# Redesigning a nanobody against an Acidimicrobiaceae ATPase domain protein

The target is a histidine kinase/HSP90-like ATPase domain-containing protein from an Acidimicrobiaceae bacterium.

Target sequence: MTQTEKIQLTLPAGAQYEEVAQTTIAHLAIRRGFTLKEVEDLRLIMAETTKLLLGSSEGNESLHLSYEVSKEELKLEAHLEEFEDNPLAERDLEHFKEVVGDLLDSFVIDNGNNHICLTKLRLDKET

Starting nanobody, numbered sequentially rather than by an antibody scheme: QVQLVESGGGLVQPGRSLRLSCAASGYDIKYAEMAWYRQAPGKQRELVASINGKGRTNYADSVKGRFTISRDNGKNTVYLQMNSLKPEDTAVYYCNVREIDYWGQGTQVTVSS

Structure prediction before any mutation:
């Protein structure tokens, strides 16, 4: 099946809910044939994404996650809803890039809106 | 805020070359998938070339071998080198950040005698 599945989650902005996000990305990736290594990388990517966004949270926001998954790729869009305009710290952005930058095929961080968009290709295919 | 500014367009004779530039501000394009699209009058906007965060490139069949997309992360800029230009390359060329679907304002390329 070549069509894209889209799944959206809204979670309270809190560390206790991060595992829901991680389990969801892993489930979707497994269903679409990502390798175990790729799934582990996606769990780490999800964890670092939530860590980055929640680092400036006061706990009353909602975390919005949009997963778009196909046989070729997984895309994630993530942001805090009801967010005040408070840019992410530069040090936290650099940490994110150091940890997960090489695991991703592409990503953009819109610091002004605390909005993260990223793409992971499924590489277990022909060249 | 994010801004993309295209430059380098103009009127050129067939067979000549142009280099388009897309300077980004407001975020670091090092990791982004950047693309060039073009739109001729009365036609749909079409992908010309793309380069992802790991440097993988794709090209439309009509430009393969003639156009090259590249990036200079130190200048936060993406380029399109257009060689052996043909009248059918005449279009407005747009720079795009695929992840957030953001577009520049475009630069006109006209290939005519």
């Amino acid at each position: 099946m070549t069509q894209t599945e889209k799944i959206q989650l809204t979670l309270p902005a809190g560390a206790q809910y991060e595992e829901v996000a991680q389990t969801t990305i892993a489930h979707l990736a497994i269903r679409r044939g990502f390798t175990l290594k790729e799934v582990e990388d996606l769990r780490l990517i999800m964890a670092e994404t939530t860590k980055l966004l929640l680092g400036s949270s006061e706990g009353n926001e909602s975390l919005h996650l949009s997963y778009e998954v196909s046989k070729e790729e997984l895309k994630l869009e993530a942001h805090l809803e009801e967010f005040e305009d408070n840019p992410l710290a530069e040090r936290d952005l650099e940490h994110f890039k150091e940890v997960v930058g090489d695991l991703l095929d592409s990503f953009v961080i819109d610091n002004g809106n605390n909005h993260i968009c990223l793409t992971k290709l499924r590489l277990d295919k022909e060249t | 805020q994010v801004q993309l500014v295209e430059s380098g367009g103009g009127l050129v004779q067939p067979g000549r070359s142009l280099r388009l530039s897309c300077a980004a501000s407001g975020y670091d394009i090092k990791y982004a998938e950047m693309a060039w699209y073009r739109q001729a009058p009365g036609k749909q906007r079409e992908l010309v070339a793309s380069i992802n965060g790991k440097g993988r490139t794709n090209y439309a069949d009509s430009v393969k071998g003639r156009f090259t997309i590249s990036r200079d992360n130190g200048k936060n800029t993406v380029y399109l080198q257009m060689n052996s230009l043909k009248p059918e390359d005449t279009a407005v060329y747009y720079c795009n950040v695929r992840e957030i679907d953001y577009w520049g304002q475009g630069t006109q390329v006209t290939v005519s005698s």

Every structure and change in binding described here is predicted, not measured.

## 1. I100K

Problem: Is the I100K variant predicted to out-bind the starting nanobody?

Solution: No, it falls short. In the binder's CDR3 loop, I100 rests against target V108 and C117, while the lysine variant cannot be placed reliably on the target. A charged side chain probably suits these nonpolar neighbours poorly. The starting nanobody remains the working design.

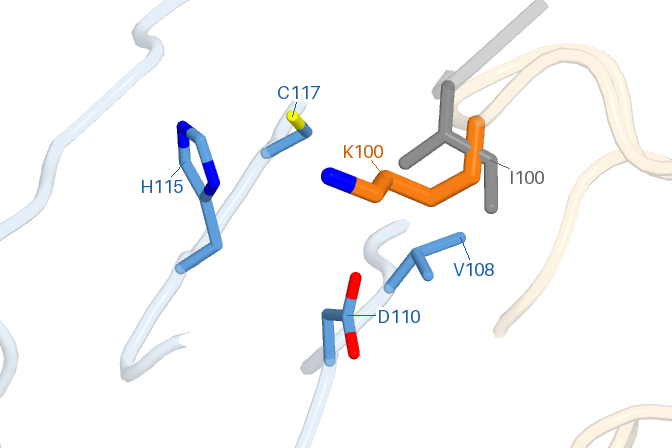
I100K near target V108, D110, H115 and C117, with the old side chain gray, the new one orange and target residues blue. Here and below, any dashes link polar atoms that lie close in one sampled model; the text counts only contacts that most of the models share.

## 2. Y31K

Problem: Can you tell whether Y31K damages the modelled interface?

Solution: Yes, predicted binding suffers, so Y31 stays. This CDR1 tyrosine lies against target K97 and F107, and its backbone hydrogen-bonds to that of F107. With lysine, no dependable bound arrangement emerges. One plausible cause is repulsion between the new positive charge and target K97.

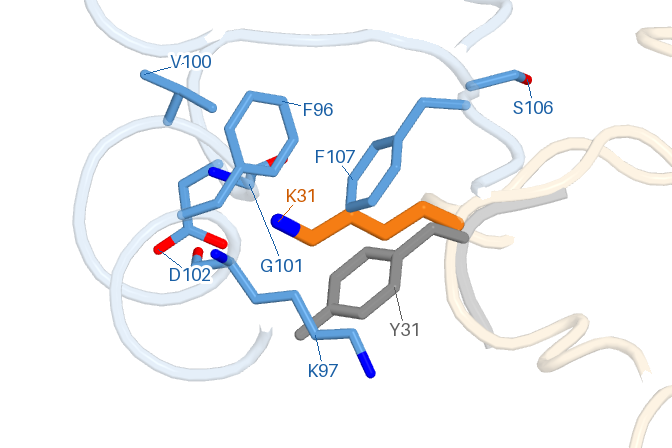
Y31K laid onto the earlier design's pose, near target K97, G101 and F107.

## 3. I100L

Problem: How does predicted binding shift, if at all, with I100L?

Solution: It shifts upward, and I100L enters the working design. Leucine touches target V108 and C117 just as isoleucine does, so the contacts alone do not explain the gain. The two side chains are equal in size but branch at different carbons, and leucine's shape may fit this patch more comfortably.

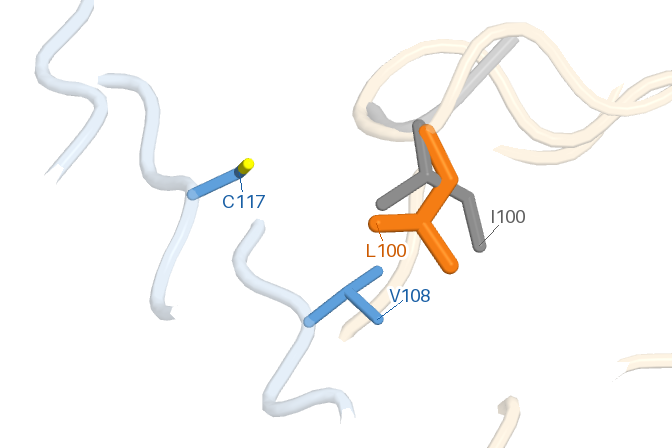
I100L beside target V108 and C117.

## 4. K54M

Problem: The K54M variant and the working design are predicted to bind about equally. True or false?

Solution: False; the variant is expected to bind worse and is dropped. In CDR2, K54 leans on target D105 and shares a backbone hydrogen bond with it. Methionine leaves the binder's placement uncertain. It has similar length but no charge, suggesting that a positive side chain helps beside this acidic part of the target.

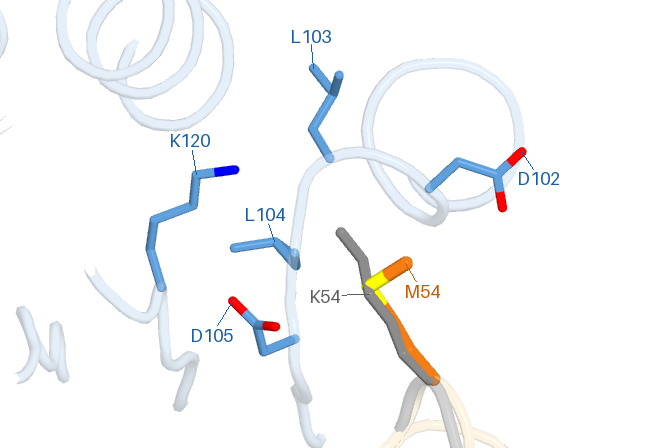
K54M with target D102, D105 and K120.

## 5. R56T

Problem: Does R56T leave the target more firmly bound in the model than the working design does?

Solution: No, about as firmly, and R56 is kept. Neither arginine nor threonine makes a lasting contact with the target from this CDR2 position. That fits the tie: arginine's length and charge appear to contribute little here.

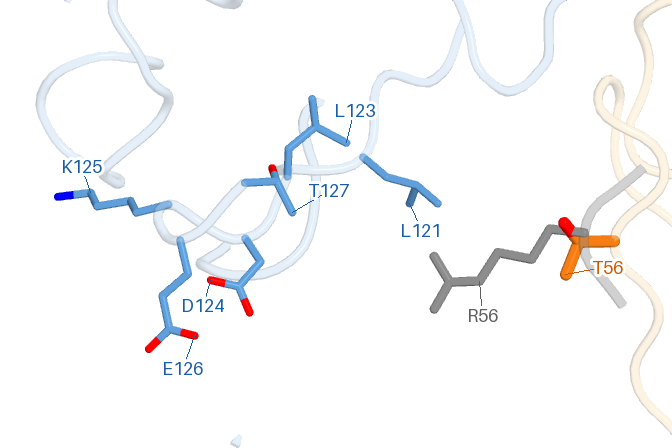
R56T with target L121 and the stretch from L123 to T127.

## 6. Y31I

Problem: Can the Y31I variant beat the working design in predicted binding?

Solution: No, it falls far short and is set aside. The binder's Y31 meets target K97 and F107, whereas the isoleucine variant finds no convincing position. Isoleucine branches right next to the backbone, and bulk there may disturb the main-chain hydrogen bond to target F107. Being hydrophobic is evidently not enough.

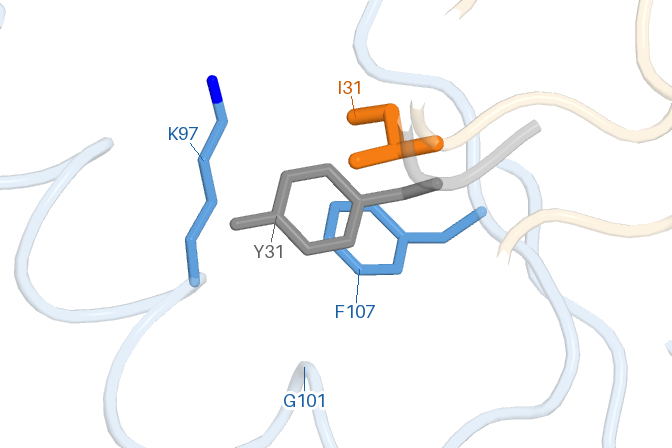
Y31I beside target K97, G101 and F107.

## 7. L100Y

Problem: Would you expect L100Y to harm the interface?

Solution: Yes, computed binding suffers, and leucine stays. The binder's L100 covers target V108 and C117, but with tyrosine the complex is too uncertain to read contacts from. Tyrosine brings a ring tipped with a polar hydroxyl, which may be costly to bury here without a good hydrogen-bond partner.

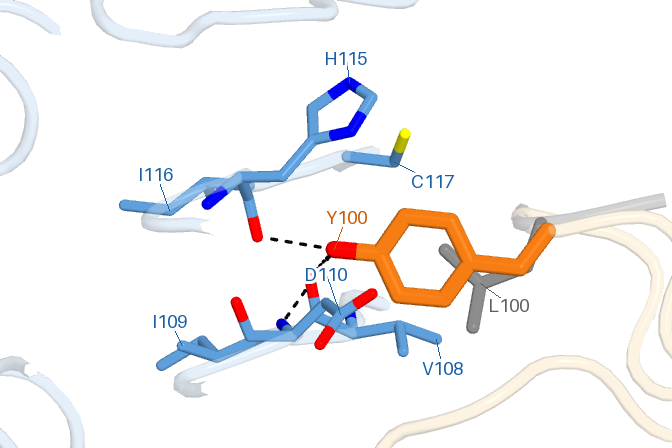
L100Y among target V108, D110, H115 and C117.

## 8. G53L

Problem: Which way, if either, does G53L move predicted binding?

Solution: It moves sharply downward, so glycine is retained. In CDR2, G53 forms a backbone hydrogen bond with target D105, and the leucine variant has no well-defined bound position. Glycine permits close approach and backbone angles that other residues resist. Leucine could crowd the target, distort the loop, or both.

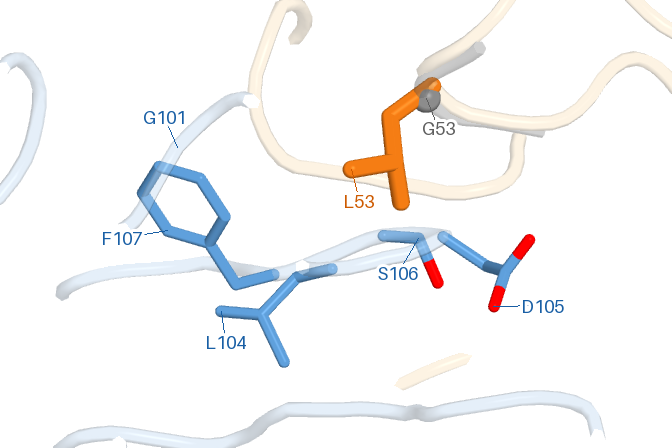
G53L overlaid on the earlier design's pose, near target L104, D105 and S106.

## 9. Y31P

Problem: True or false: the Y31P variant roughly matches the working design in predicted binding?

Solution: False; it is predicted to bind worse and is not kept. The binder's Y31 pairs its backbone with that of target F107, while proline yields no trustworthy complex. Proline lacks an amide hydrogen and restricts the backbone, so it may pull CDR1 out of the shape this pairing needs.

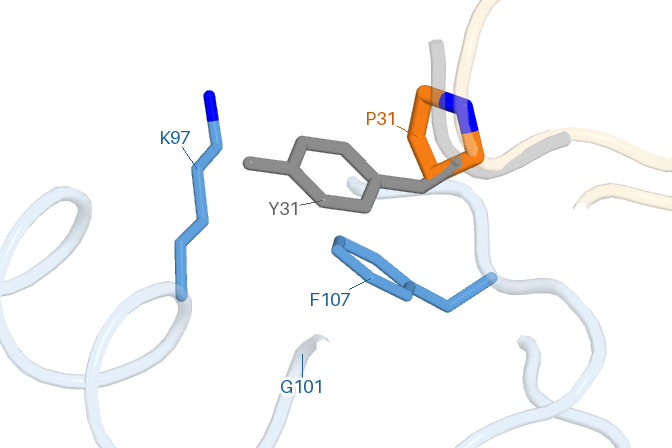
Y31P beside target K97, G101 and F107.

## 10. Y27T

Problem: Is the Y27T variant expected to hold the target more firmly than the working design?

Solution: No, about as firmly, so Y27 stays. In CDR1, threonine keeps tyrosine's contact with target V108 and adds a hydrogen bond to the backbone of target I109. Elsewhere, binder Y102 gains a hydrogen bond to target D110. New hydrogen bonds need not bring a net gain, perhaps because the groups involved must first give up bonds to water.

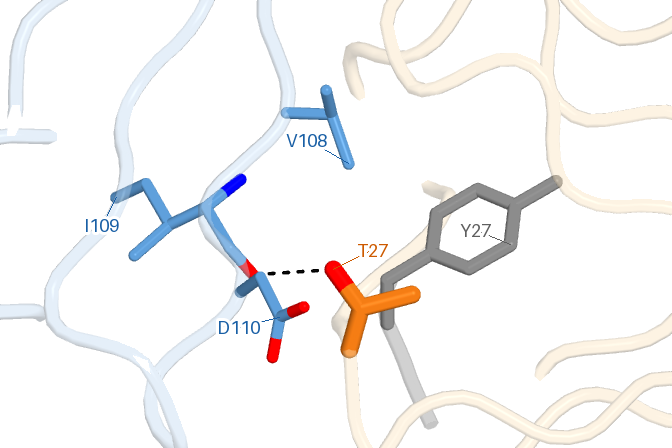
Y27T beside target V108, I109 and D110.

## 11. R56G

Problem: Can the R56G variant out-bind the working design in the model?

Solution: No, it falls short, and arginine remains. The binder's R56 has no persistent target contact, yet glycine makes the whole placement doubtful, so lost contacts at this position are no explanation. Since threonine is tolerated, glycine's extra flexibility may be what unsettles CDR2.

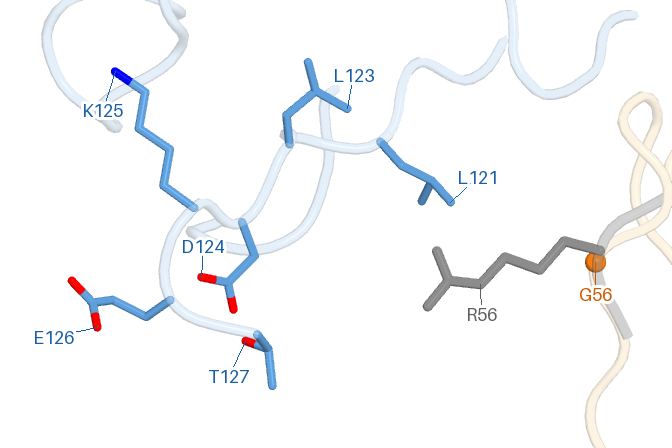
R56G with target L121 and the stretch from L123 to T127.

## 12. A32T

Problem: Does A32T damage the modelled interface?

Solution: Yes, binding is expected to suffer, and alanine is kept. In CDR1, A32 makes a backbone hydrogen bond with target F107; the threonine variant does not settle reliably on the target. Where two backbones run this close, there may be too little room for a larger, branched side chain.

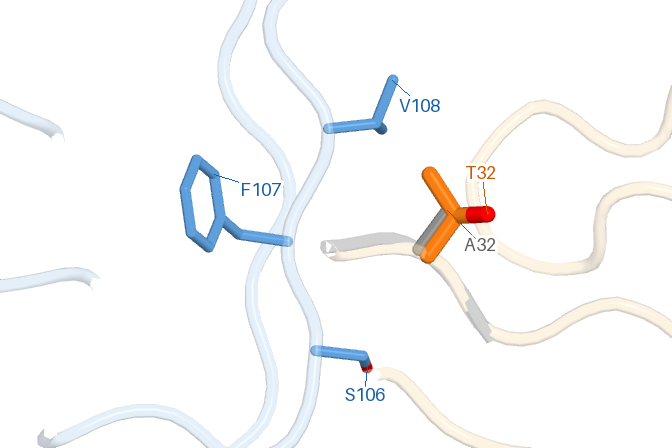
A32T beside target S106, F107 and V108.

## 13. Y27I

Problem: What shift in predicted binding, if any, comes with Y27I?

Solution: It shifts upward, and Y27I joins I100L in the working design. Both the old and new residues touch target V108, so the gain involves no new partner. Isoleucine may offer that valine a snugger nonpolar surface than either the broad tyrosine or the smaller, more polar threonine.

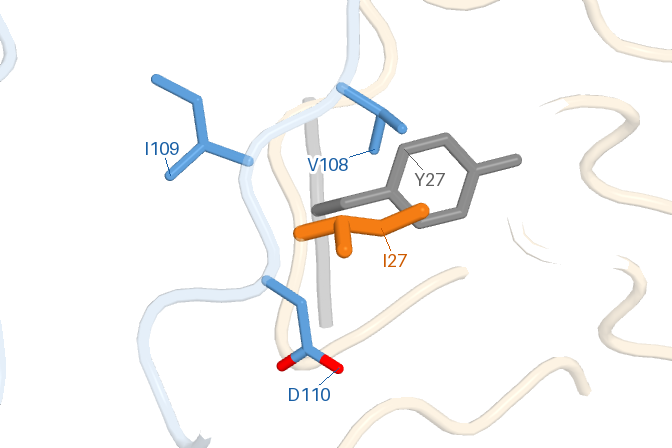
Y27I beside target V108, I109 and D110.

## 14. D28Y

Problem: The D28Y variant and the working design have about the same computed affinity. True or false?

Solution: False; the variant is predicted to bind far worse and is discarded. In CDR1, D28 forms a salt bridge with target K97. Neutral tyrosine cannot supply that charge pairing, and no credible bound arrangement results. Losing the bridge is a likely cause, though the added bulk could contribute too.

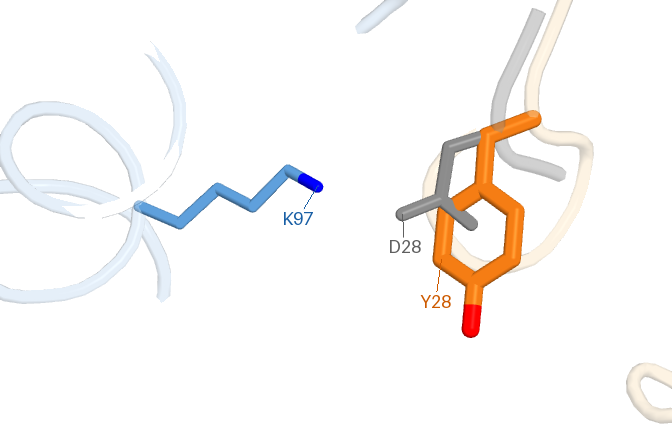
D28Y beside target K97.

## 15. L100F

Problem: Would you expect a firmer hold on the target with L100F?

Solution: No, the predicted hold is about the same, and leucine stays. Phenylalanine keeps the contacts with target V108 and C117 and also reaches target D110, H115 and I116, so touching more residues is not automatically an advantage. The tie also suggests that tyrosine's trouble at this position comes from its hydroxyl rather than its ring.

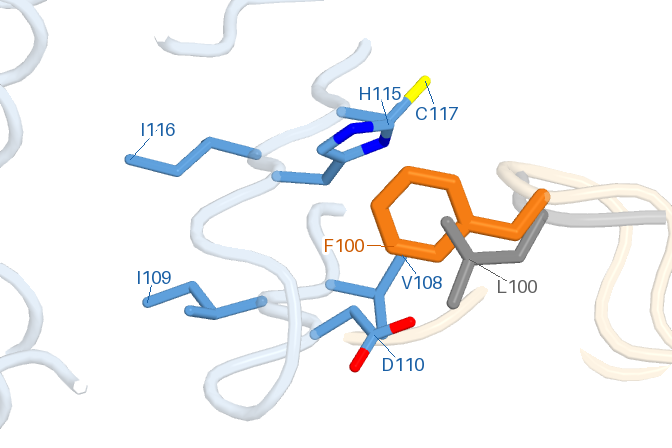
L100F among target V108, D110, H115, I116 and C117.

## 16. Y31S

Problem: Is the Y31S variant predicted to out-bind the working design?

Solution: Yes, it is, and Y31S is carried forward. Serine gives up tyrosine's contact with target K97 but keeps both the packing and the backbone hydrogen bond with target F107. Elsewhere, the backbone of binder G53 gains a hydrogen bond to target S106 as binder E99 loses its own, and binder L100 and Y102 come to rest against target D110.

A small side chain may let the nanobody seat itself better, without lysine's charge, isoleucine's branching or proline's constraint. Several losses at one position do not show that the original residue is ideal.

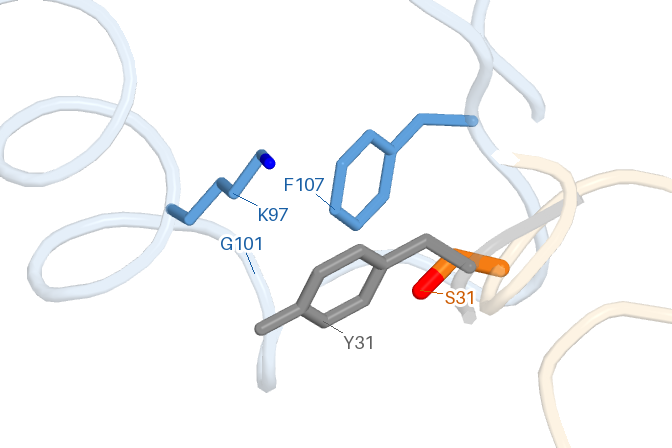
Y31S beside target K97, G101 and F107.

## 17. E99D

Problem: Can you tell whether E99D harms the modelled interface?

Solution: No, it benefits predicted binding and joins the working design. In CDR3, glutamate lies against target V108 and C117. Aspartate keeps the C117 contact, loses the one with V108 and forms a salt bridge with target K75. Binder Y102 also gains a hydrogen bond to target N113. Shortening the side chain by one carbon appears to put the same negative charge in a more useful place.

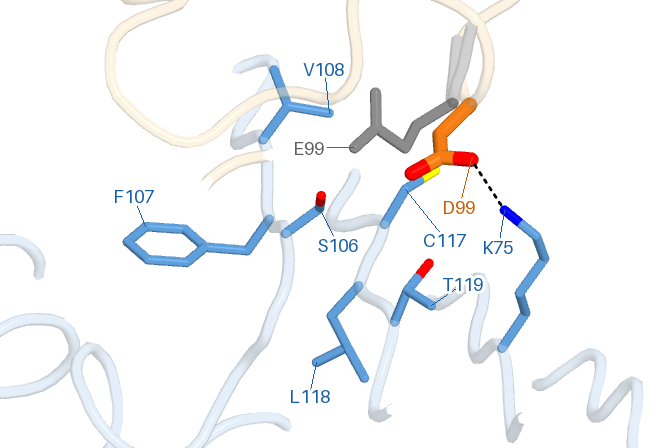
E99D among target K75, S106, V108 and C117.

## 18. Y102K

Problem: How does computed binding respond, if at all, to Y102K?

Solution: It drops steeply, so tyrosine is retained. In CDR3, Y102 hydrogen-bonds to target D110 and N113 and also presses against D110. Lysine holds no lasting target contact, and binder L100 loses touch with target C117. Although a positive charge looks suited to an aspartate, this flexible chain apparently cannot replace a ring that packs while positioning a hydroxyl.

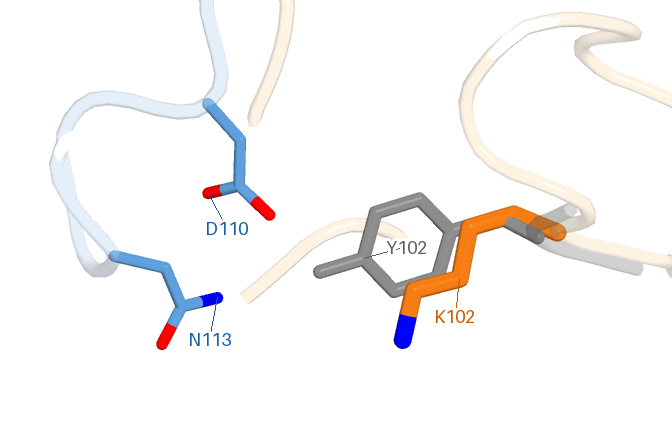
Y102K with target D110 and N113.

## 19. L100P

Problem: True or false: the L100P variant and the working design are expected to bind about equally?

Solution: False; predicted binding is far worse, and leucine stays. Proline still touches target V108 and C117 but misses target D110. The losses spread: binder A32, D99 and Y102 no longer pack against target V108, C117 and D110, respectively. Proline's rigid backbone probably reshapes CDR3 and changes how the nanobody sits.

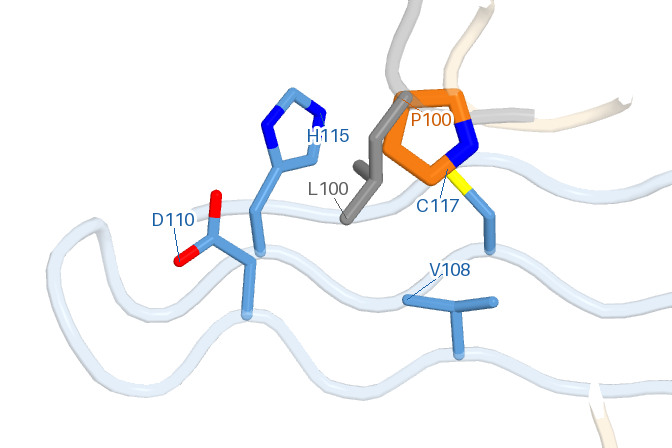
L100P near target V108, D110, H115 and C117.

## The resulting design

The best design overall is Y27I/Y31S/E99D/I100L. It is predicted to bind far better than the starting nanobody, with moderate confidence in the modelled interface.

Final sequence: QVQLVESGGGLVQPGRSLRLSCAASGIDIKSAEMAWYRQAPGKQRELVASINGKGRTNYADSVKGRFTISRDNGKNTVYLQMNSLKPEDTAVYYCNVRDLDYWGQGTQVTVSS

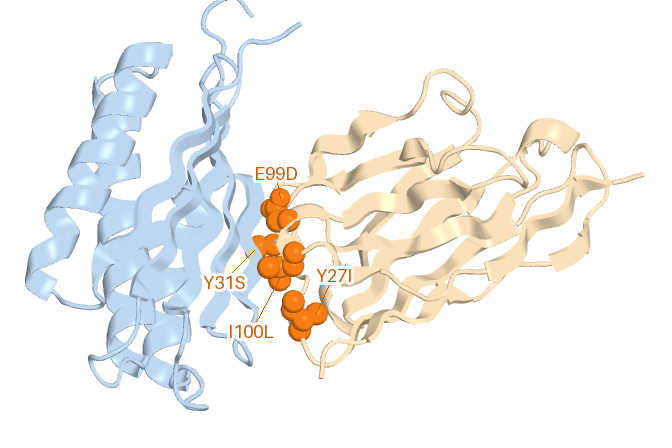
The whole final complex, with the target pale blue, the binder pale orange and side chains that differ from the start as orange spheres.

## What this target wants from a binder

The predictions favor close backbone pairing with the target strand from D105 to F107, made by binder positions 31, 32, 53 and 54. Small residues suit the first three: serine at 31, alanine at 32 and glycine at 53.

They also favor nonpolar side chains over target V108 and C117. Isoleucine does best of those tried at binder position 27, leucine and phenylalanine do about equally well at 100, and binder V97, never varied, also touches target V108.

Around this patch, the models favor well-placed polar partners. Binder D28 pairs with target K97, binder D99 and the unvaried E33 pair with target K75, and binder K54 sits by target D102 and D105. Binder Y102 supplies hydrogen bonds to target D110 and N113.

In the binder, the predictions argue against lysine at 31, 100 or 102, proline at 31 or 100, and tyrosine at 100. They also disfavor branched side chains at 31, 32 and 53, the uncharged replacements tried at 28 and 54, and glycine at 56, even though that position has no lasting contact with the target.